Substitutions in a minibinder against a DUF2442 domain-containing protein

The binder covers a surface of a bacterial DUF2442 domain-containing protein where short helices, loops and strands present aromatic and aliphatic side chains, charged groups and exposed backbone. All structures and binding effects described here are computed predictions rather than measurements.

Target sequence: MNPRVTDVQPNNDYSLNLRFANGEIRVFDVLPYLEKGLFQQLKDRGVFNSVRPFLGSIQWSNGLDLCPDTLYLDSVPLTSVASGKPQTGLGEAA

Starting binder, 84 residues: SKRREIERILRPNIEQARELGPNGSPIDRTVLRSETRLAVEIIAERLGLDAEKLLDRFNALLDRYGVPGFEKAAEEFIEFALRQ

A model of the two together, with the target as the first chain:
């Protein structure tokens, strides 16, 4: 079973920093979703930045979520993108 | 009727599933699942039903039938929701 999300921080480039229950911190790219259906609403910064941890995954204020396995399998370790990424802390609320 | 209201809310999701067919991309399947969970929440709110109960049942039906069996899952979900 893949690790579940415990914390999320939205970034200005439409990526998410995710902390997982096993201690990993990974980056998930939301850009491929932004032209598809209701995910287009996430282009609004207020909606994108509303993301919160929810039942081992994440949910935005418009009710959209993503499968926790998708978040883990399609993310990359933060250390592989560490050059210049904002570090506002994983617990910082908008 | 309650049935018509549920069917109206789910119709875009059912149509999207038909267009994807058995060959829909992983991203398109993920979008469909996410949007359908949102539709289930809307149904619960509109009809005064327990959202957690409806989501649990819908998730179980999708796990059983998968995205290729989405229309069957939706039919069984509608029958479940009408009994609430």
């Amino acid at each position: 079973m893949n690790p579940r999300v415990t914390d999320v921080q939205p970034n200005n480039d439409y990526s998410l920093n995710l902390r997982f229950a096993n201690g990993e911190i990974r980056v998930f790219d939301v850009l491929p979703y932004l032209e598809k259906g209701l995910f287009q609403q996430l282009k609004d910064r207020g909606v994108f930045n509303s993301v919160r941890p929810f039942l081992g995954s994440i949910q935005w204020s418009n009710g959209l979520d993503l499968c926790p396995d998708t978040l883990y399998l399609d993310s990359v370790p933060l250390t592989s993108v560490a050059s210049g990424k904002p570090q506002t802390g994983l617990g910082e609320a908008a | 009727s309650k049935r018509r209201e549920i069917e109206r809310i789910l119709r875009p999701n059912i149509e999207q599933a038909r267009e994807l067919g058995p060959n829909g991309s992983p991203i398109d399947r993920t979008v469909l699942r996410s949007e359908t969970r949102l539709a289930v929440e809307i149904i619960a709110e509109r009809l005064g039903l327990d959202a957690e109960k409806l989501l649990d049942r819908f998730n179980a039906l999708l796990d059983r039938y998968g995205v290729p069996g989405f229309e069957k899952a939706a039919e069984e979900f509608i029958e479940f929701a009408l009994r609430q």

Binder helix 2 forms the starting interface, lying across target Tyr33, Leu38, Phe39 and Gly63 and making salt bridges with target Lys36 and Asp65. Each round alters the baseline, the best design so far, and is compared with it. Substitutions always refer to the binder.

Round 1. In p.Asp28Asn + p.Arg37Glu, the original helix 2 residues form salt bridges with target Lys36 and Asp65, respectively. Introduced into the baseline, the pair produces a large loss in predicted binding. No reliable binding pose emerges, plausibly because Asn28 lacks a charge and Glu37 would set acid against acid.

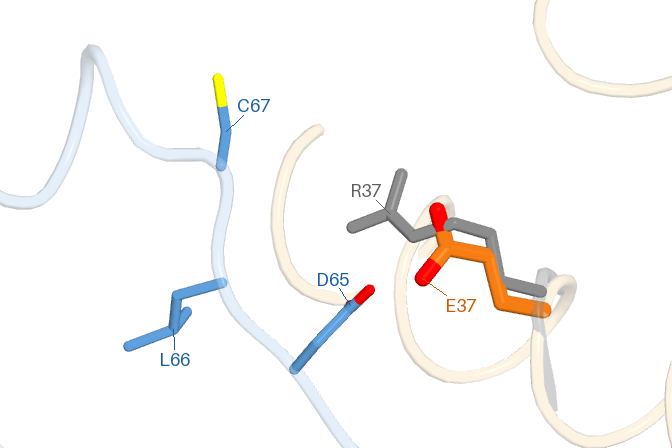
Substitution p.Arg37Glu laid onto the baseline pose, with the old side chain gray, the new one orange, and target Asp65, Leu66 and Cys67 blue. These views use one predicted model apiece and draw its polar contacts as dashes; the text goes by what most predictions agree on, which may be fewer bonds.

Round 2. The pair p.Leu38Phe + p.Glu41Lys replaces a helix 2 leucine resting on target Gly63 and a glutamate grazing target Gln59 and Gly63. It strongly stabilizes the modelled complex and becomes the baseline. Phe38 additionally reaches target Leu38. Lys41 lies against target Phe54, hydrogen-bonds to Gln59 and the Gly63 backbone, and forms a salt bridge with Asp65. Binder Arg33 and Arg37 now touch target Cys67, and binder Glu52 meets target Leu55. Exchanging an acid for a base near Asp65 probably helps, although neither substitution is tested alone.

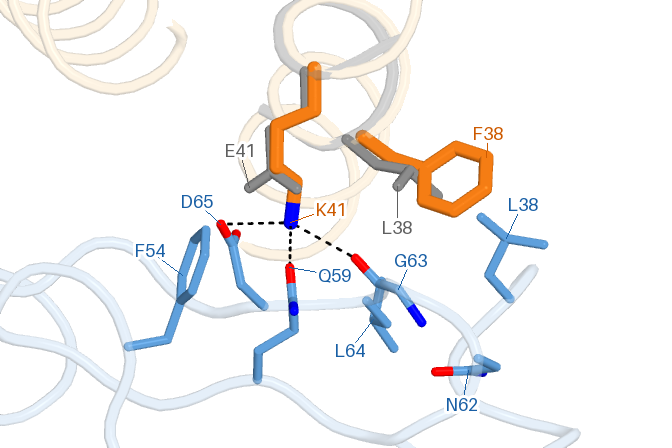
Substitutions p.Leu38Phe + p.Glu41Lys near target Leu38, Phe54, Gln59, Gly63 and Asp65, with the old binder laid onto the new pose.

Round 3. In p.Phe38Trp + p.Asn59Val, the phenylalanine contacts target Leu38 and Gly63, while the helix 3 asparagine brushes target Cys67 and Pro68. Introducing both is expected to lower binding sharply. Trp38 keeps the same partners, but Val59 disengages, and binder Arg33 and Lys41 lose target Cys67 and Gln59, respectively. The bulkier ring may shift helix 2.

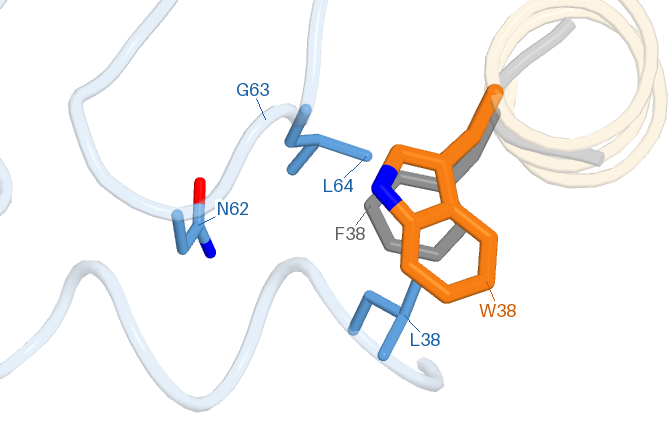
Substitution p.Phe38Trp beside target Leu38, Asn62, Gly63 and Leu64.

Round 4. The pair p.Arg37Phe + p.Glu52Met replaces the arginine that pairs with target Asp65 and touches Cys67, and the helix 3 glutamate on target Leu55. Against the baseline, the prediction is far worse. Met52 retains its contact, but Phe37 only skims Asp65, and binder Lys41 loses target Phe54 and Gln59. The missing salt bridge is a likely cause.

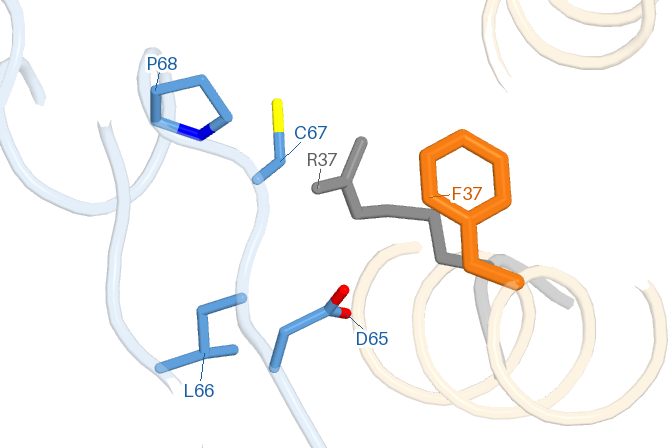
Substitution p.Arg37Phe beside target Asp65 through Pro68.

Round 5. In p.Ile27Trp + p.Lys41Arg, the helix 2 isoleucine sits on target Pro32, Tyr33 and Lys36, and the lysine engages target Phe54, Gln59, Gly63 and Asp65. Together they produce a large loss in computed binding. Trp27 loses Lys36, and Arg41 keeps the salt bridge but not the Gln59 hydrogen bond. Either larger side chain may fit its site poorly.

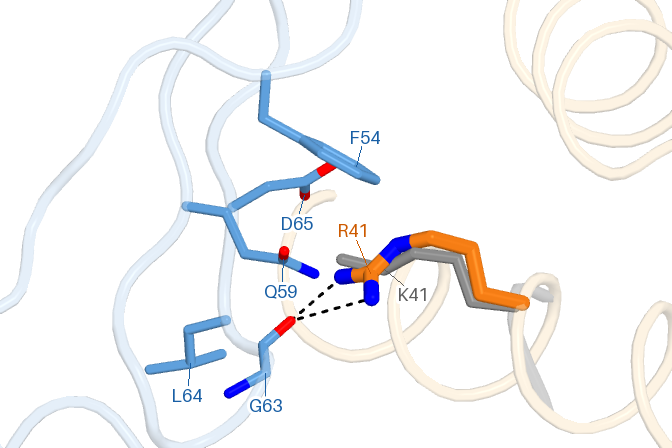
Substitution p.Lys41Arg among target Phe54, Gln59, Gly63 and Asp65.

Round 6. The pair p.Arg4Glu + p.Asp63Ser changes a helix 1 arginine without lasting target contact and a helix 3 aspartate near the similarly charged target Asp69. It destabilizes the modelled complex. Neither new residue engages the target, and removing a repulsion should help, so the contacts do not explain this result.

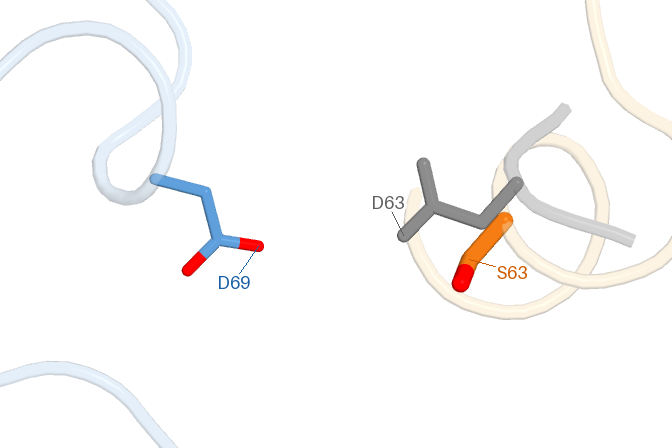
Substitution p.Asp63Ser near target Asp69.

Round 7. In p.Asp28Leu + p.Glu35Trp, the aspartate pairs with target Lys36, while the helix 2 glutamate lies against target Leu38 and hydrogen-bonds to its backbone. Introducing both is predicted to lower binding greatly. The binder cannot be placed with confidence, perhaps because hydrophobic groups cannot replace these polar interactions.

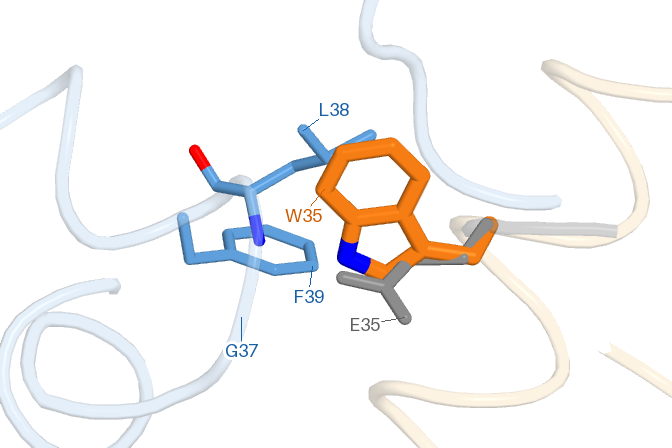
Substitution p.Glu35Trp laid onto the baseline pose near target Gly37, Leu38 and Phe39.

Round 8. The set p.Thr30Val + p.Arg33Tyr + p.Glu35Met + p.Arg37Phe alters helix 2 residues whose main target partners are Tyr33, Cys67, Leu38 and Asp65, respectively. Relative to the baseline, predicted binding is far worse. The pose is uncertain; losing both the backbone hydrogen bond to target Leu38 and the arginine's salt bridge to Asp65 may contribute.

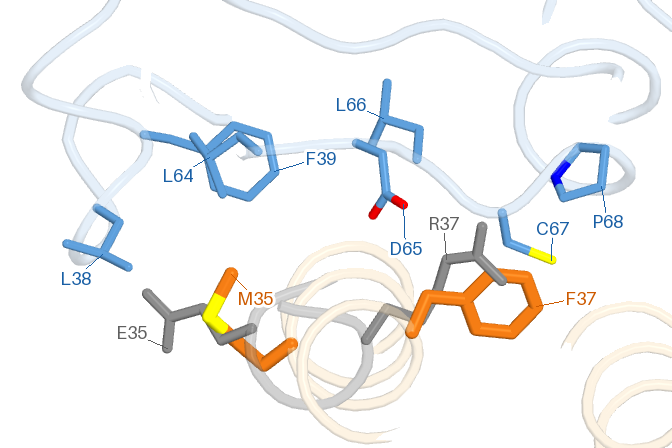
Substitutions p.Glu35Met + p.Arg37Phe with target Leu38, Phe39 and Leu64 through Pro68.

Round 9. In p.Val31Leu + p.Glu35Pro, the valine nestles against target Lys36 and Phe39, and the glutamate bonds to the target Leu38 backbone. The pair produces a large loss in expected binding. No dependable pose results. Proline probably distorts helix 2, and leucine may crowd the valine's site.

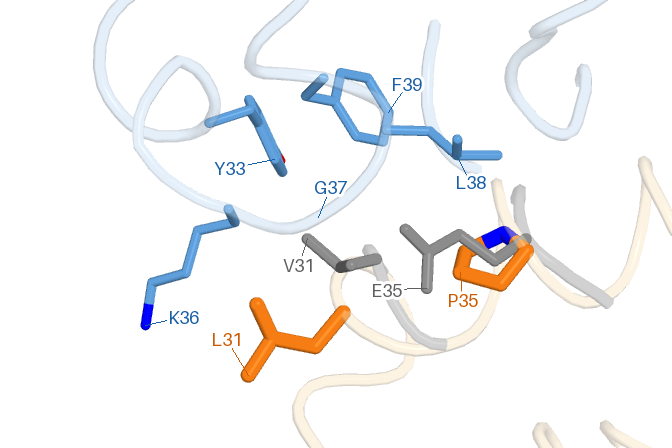
Substitutions p.Val31Leu + p.Glu35Pro laid onto the baseline pose near target Tyr33 and Lys36 through Phe39.

Round 10. The pair p.Leu55Ala + p.Asn59Asp changes a helix 3 leucine grazing target Phe54, Leu55 and Asp65, and the asparagine grazing target Cys67 and Pro68. It strongly destabilizes the predicted complex. Ala55 has no stable target contact and Asp59 only brushes Cys67. Binder Arg37 packs less closely on target Asp65, and binder Lys41 loses target Phe54 and Gln59, suggesting that the binder's leucine supports these side chains.

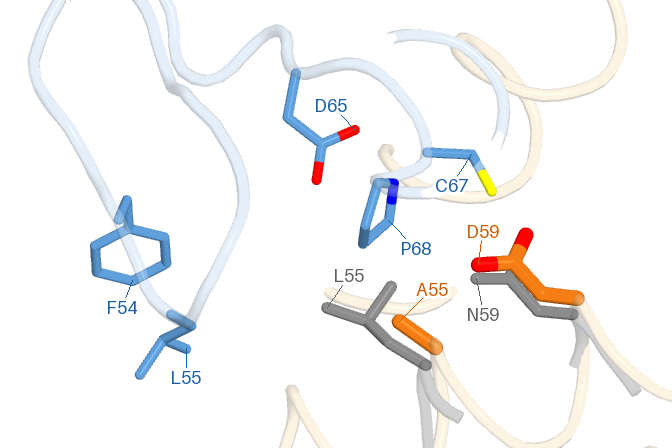
Substitutions p.Leu55Ala + p.Asn59Asp near target Phe54, Leu55, Asp65, Cys67 and Pro68.

Round 11. In p.Lys41Ser + p.Asn59Ile, the lysine engages target Phe54, Gln59, Gly63 and Asp65, and the asparagine skims target Cys67 and Pro68. Introducing both is expected to lower binding sharply. Neither replacement holds a target contact. Packing on target Cys67 and Leu55 disappears, although binder Glu35 gains target Gly37. Serine is uncharged and presumably too short to replace lysine.

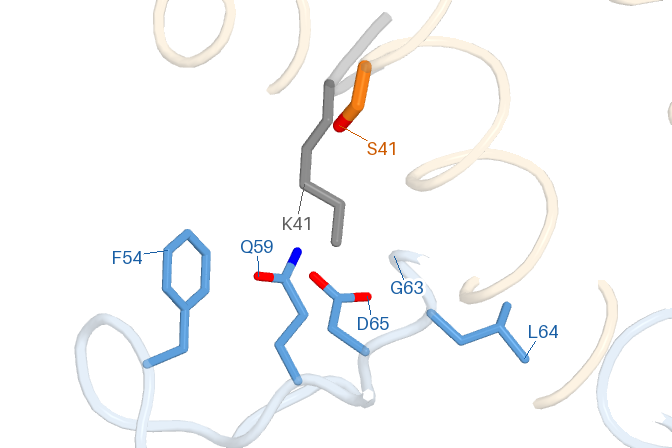
Substitution p.Lys41Ser with target Phe54, Gln59, Gly63 and Asp65.

Round 12. The set p.Ser34Asp + p.Arg37Val + p.Lys41Arg + p.Leu55Glu surrounds target Asp65: the serine bonds to its backbone, the arginine and lysine pair with its charge, and the leucine grazes it. The prediction is far worse than for the baseline. The binder finds no convincing placement, plausibly because the set removes a positive charge and adds acids around an acidic residue.

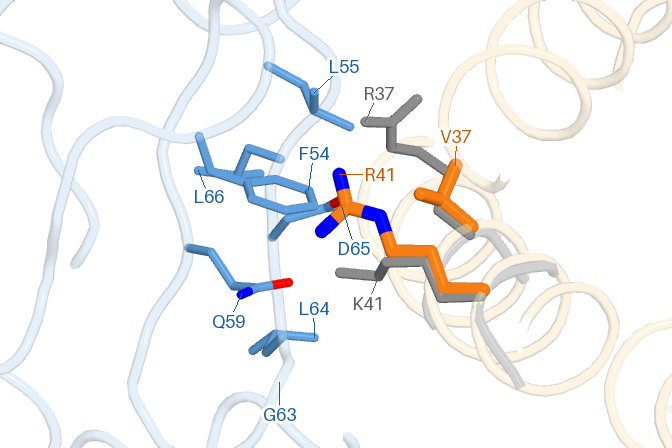
Substitutions p.Arg37Val + p.Lys41Arg laid onto the baseline pose near target Phe54, Gln59 and Asp65.

Round 13. The set p.Arg4Glu + p.Ile27Glu + p.Glu35Asp + p.Lys41Arg replaces an arginine outside the interface, the isoleucine on target Pro32, Tyr33 and Lys36, the glutamate on target Leu38, and the lysine bonded to target Gln59, Gly63 and Asp65. It produces a large loss in predicted binding. Asp35 preserves its interactions, but Glu27 loses Pro32 and Arg41 loses the hydrogen bonds to Gln59 and Gly63. Positive charge alone may be insufficient at position 41.

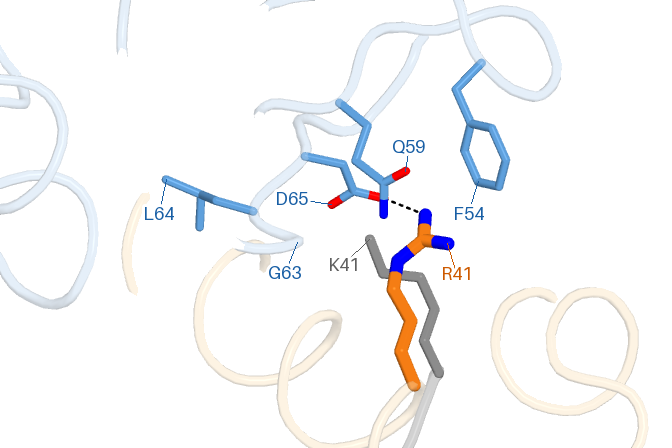
Substitution p.Lys41Arg beside target Phe54, Gln59, Gly63 and Asp65.

Round 14. The pair p.Lys41Gly + p.Asp63Ile replaces the same lysine beside target Asp65 and the aspartate near target Asp69. It greatly destabilizes the computed complex. Neither new residue maintains target contact, and losing the lysine's interactions probably outweighs any relief of repulsion.

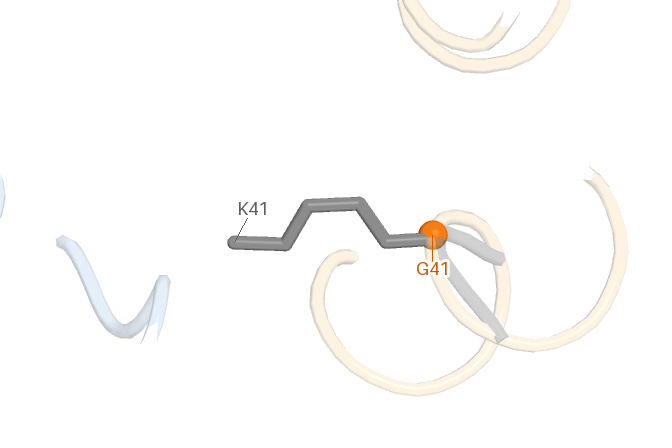
Substitution p.Lys41Gly, with the old binder laid onto the new pose and no target residue close enough to draw.

Round 15. In p.Arg33Tyr + p.Arg37Ile, both arginines touch target Cys67, and Arg37 also pairs with target Asp65. Introducing the substitutions is predicted to lower binding steeply. Tyr33 disengages, Ile37 merely brushes Asp65, and binder Lys41 loses target Gln59. Binder Thr30 gains packing and a hydrogen bond with target Thr70, apparently too little to offset these losses.

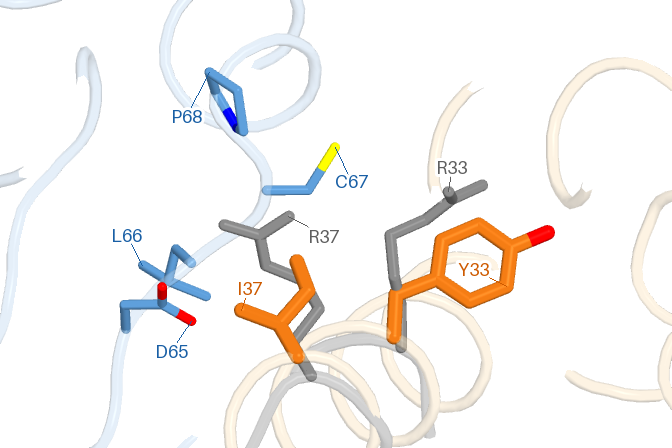
Substitutions p.Arg33Tyr + p.Arg37Ile beside target Asp65 through Pro68.

Round 16. The set p.Gly24Pro + p.Arg33Gln + p.Phe38Leu + p.Asn59Asp changes a loop glycine outside the interface, the arginine on target Cys67, the phenylalanine on target Leu38 and Gly63, and the asparagine grazing target Cys67 and Pro68. Predicted binding is better, and this variant becomes the baseline. Gln33 and Asp59 both rest on Cys67, binder Leu38 keeps only Gly63, and binder Arg37 gains target Leu66. Closer packing here, or a binder loop stiffened by proline, may help, but no substitution is isolated.

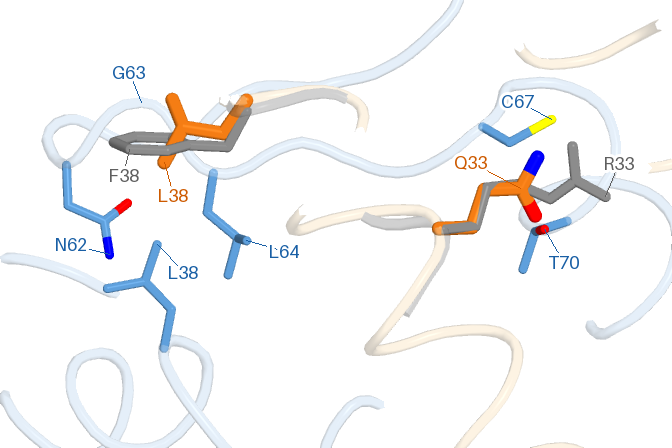
Substitutions p.Arg33Gln + p.Phe38Leu near target Leu38, Gly63, Cys67 and Thr70.

Round 17. In p.Arg37Phe + p.Asp63His, the arginine spans target Asp65, Leu66 and Cys67, and the aspartate lies near target Asp69. The pair produces a large loss in modelled binding. Phe37 scarcely reaches Asp65, and His63 has no lasting target partner. Binder Val31 gains target Tyr33, but binder Ile27, Lys41 and Asp59 lose target Pro32, Gln59 and Cys67, respectively. As in round 4, the lost salt bridge probably matters.

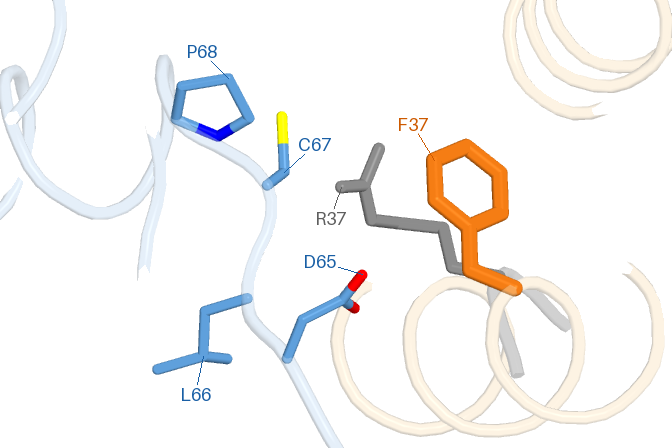
Substitution p.Arg37Phe near target Asp65 through Pro68.

Round 18. The set p.Ile27Ser + p.Arg37Ile + p.Leu38Ser + p.Asp59Met replaces residues whose target partners include Tyr33, Asp65, Gly63 and Cys67, respectively. It strongly destabilizes the predicted complex. The pose is unresolved, possibly because hydrophobic packing and charge pairing are removed together.

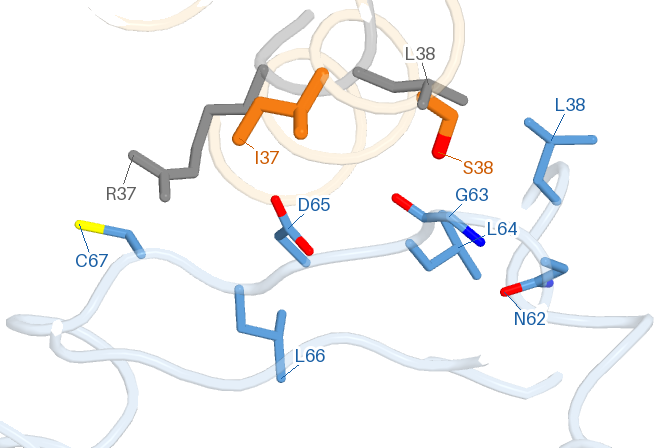
Substitutions p.Arg37Ile + p.Leu38Ser with target Leu38 and Asn62 through Cys67.

Round 19. In p.Gln33Lys + p.Ser34Val, the glutamine touches target Cys67, while the serine lies on target Phe39 and bonds to the Asp65 backbone. Introducing both is expected to lower binding greatly. Lys33 disengages, and Val34 contacts target Phe39, Leu64 and Asp65 without the hydrogen bond. Binder Arg37 loses its packing along target Asp65 to Cys67. Valine lacks the hydroxyl and may also displace this arginine.

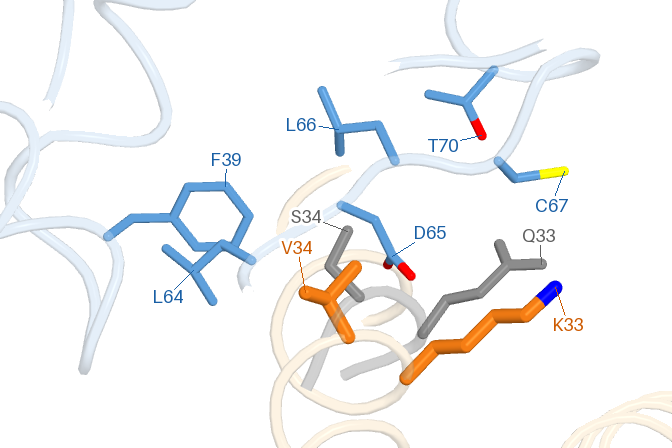
Substitutions p.Gln33Lys + p.Ser34Val near target Phe39, Leu64 through Cys67, and Thr70.

The best design comes from round 16 and is predicted to bind far better than the start. It carries p.Gly24Pro + p.Arg33Gln + p.Glu41Lys + p.Asn59Asp, with binder position 38 back at leucine, and its interface is modelled with confidence.

Final sequence: SKRREIERILRPNIEQARELGPNPSPIDRTVLQSETRLAVKIIAERLGLDAEKLLDRFDALLDRYGVPGFEKAAEEFIEFALRQ

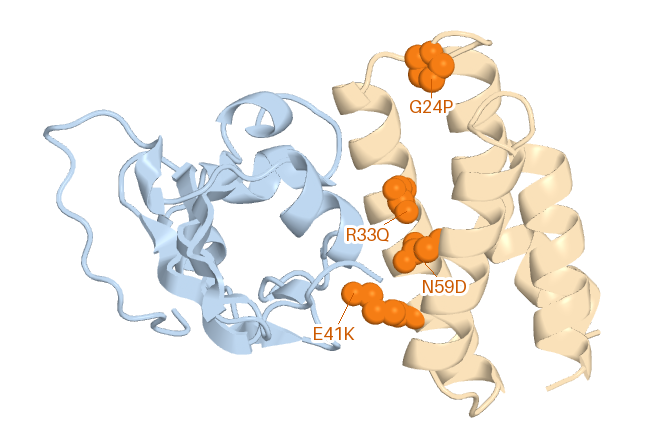
The final complex, with the target pale blue, the binder pale orange and side chains that differ from the start as orange spheres.

The predictions favor a helix that surrounds target Asp65 with binder Arg37 and Lys41 for charge pairing and a small Ser34 for backbone hydrogen bonding. Lysine appears to suit position 41 better than arginine because it also bonds to target Gln59. Along the same helix, the favored binder places Asp28 against target Lys36, Glu35 at the target Leu38 backbone, and compact Ile27, Thr30 and Val31 over the patch around target Tyr33 and Phe39. Binder position 38 accepts leucine or phenylalanine, and position 33 glutamine or arginine. On helix 3, Glu52 and Asp59 add packing, and binder Leu55 may provide support.

Because substitutions always come in groups, individual preferences remain inferences. The predictions disfavor acidic or hydrophobic residues at binder position 37, short ones at 41, tryptophan at 27, 35 or 38, proline within helix 2, and loss of the acids at 28 and 35 or the hydroxyl at 34.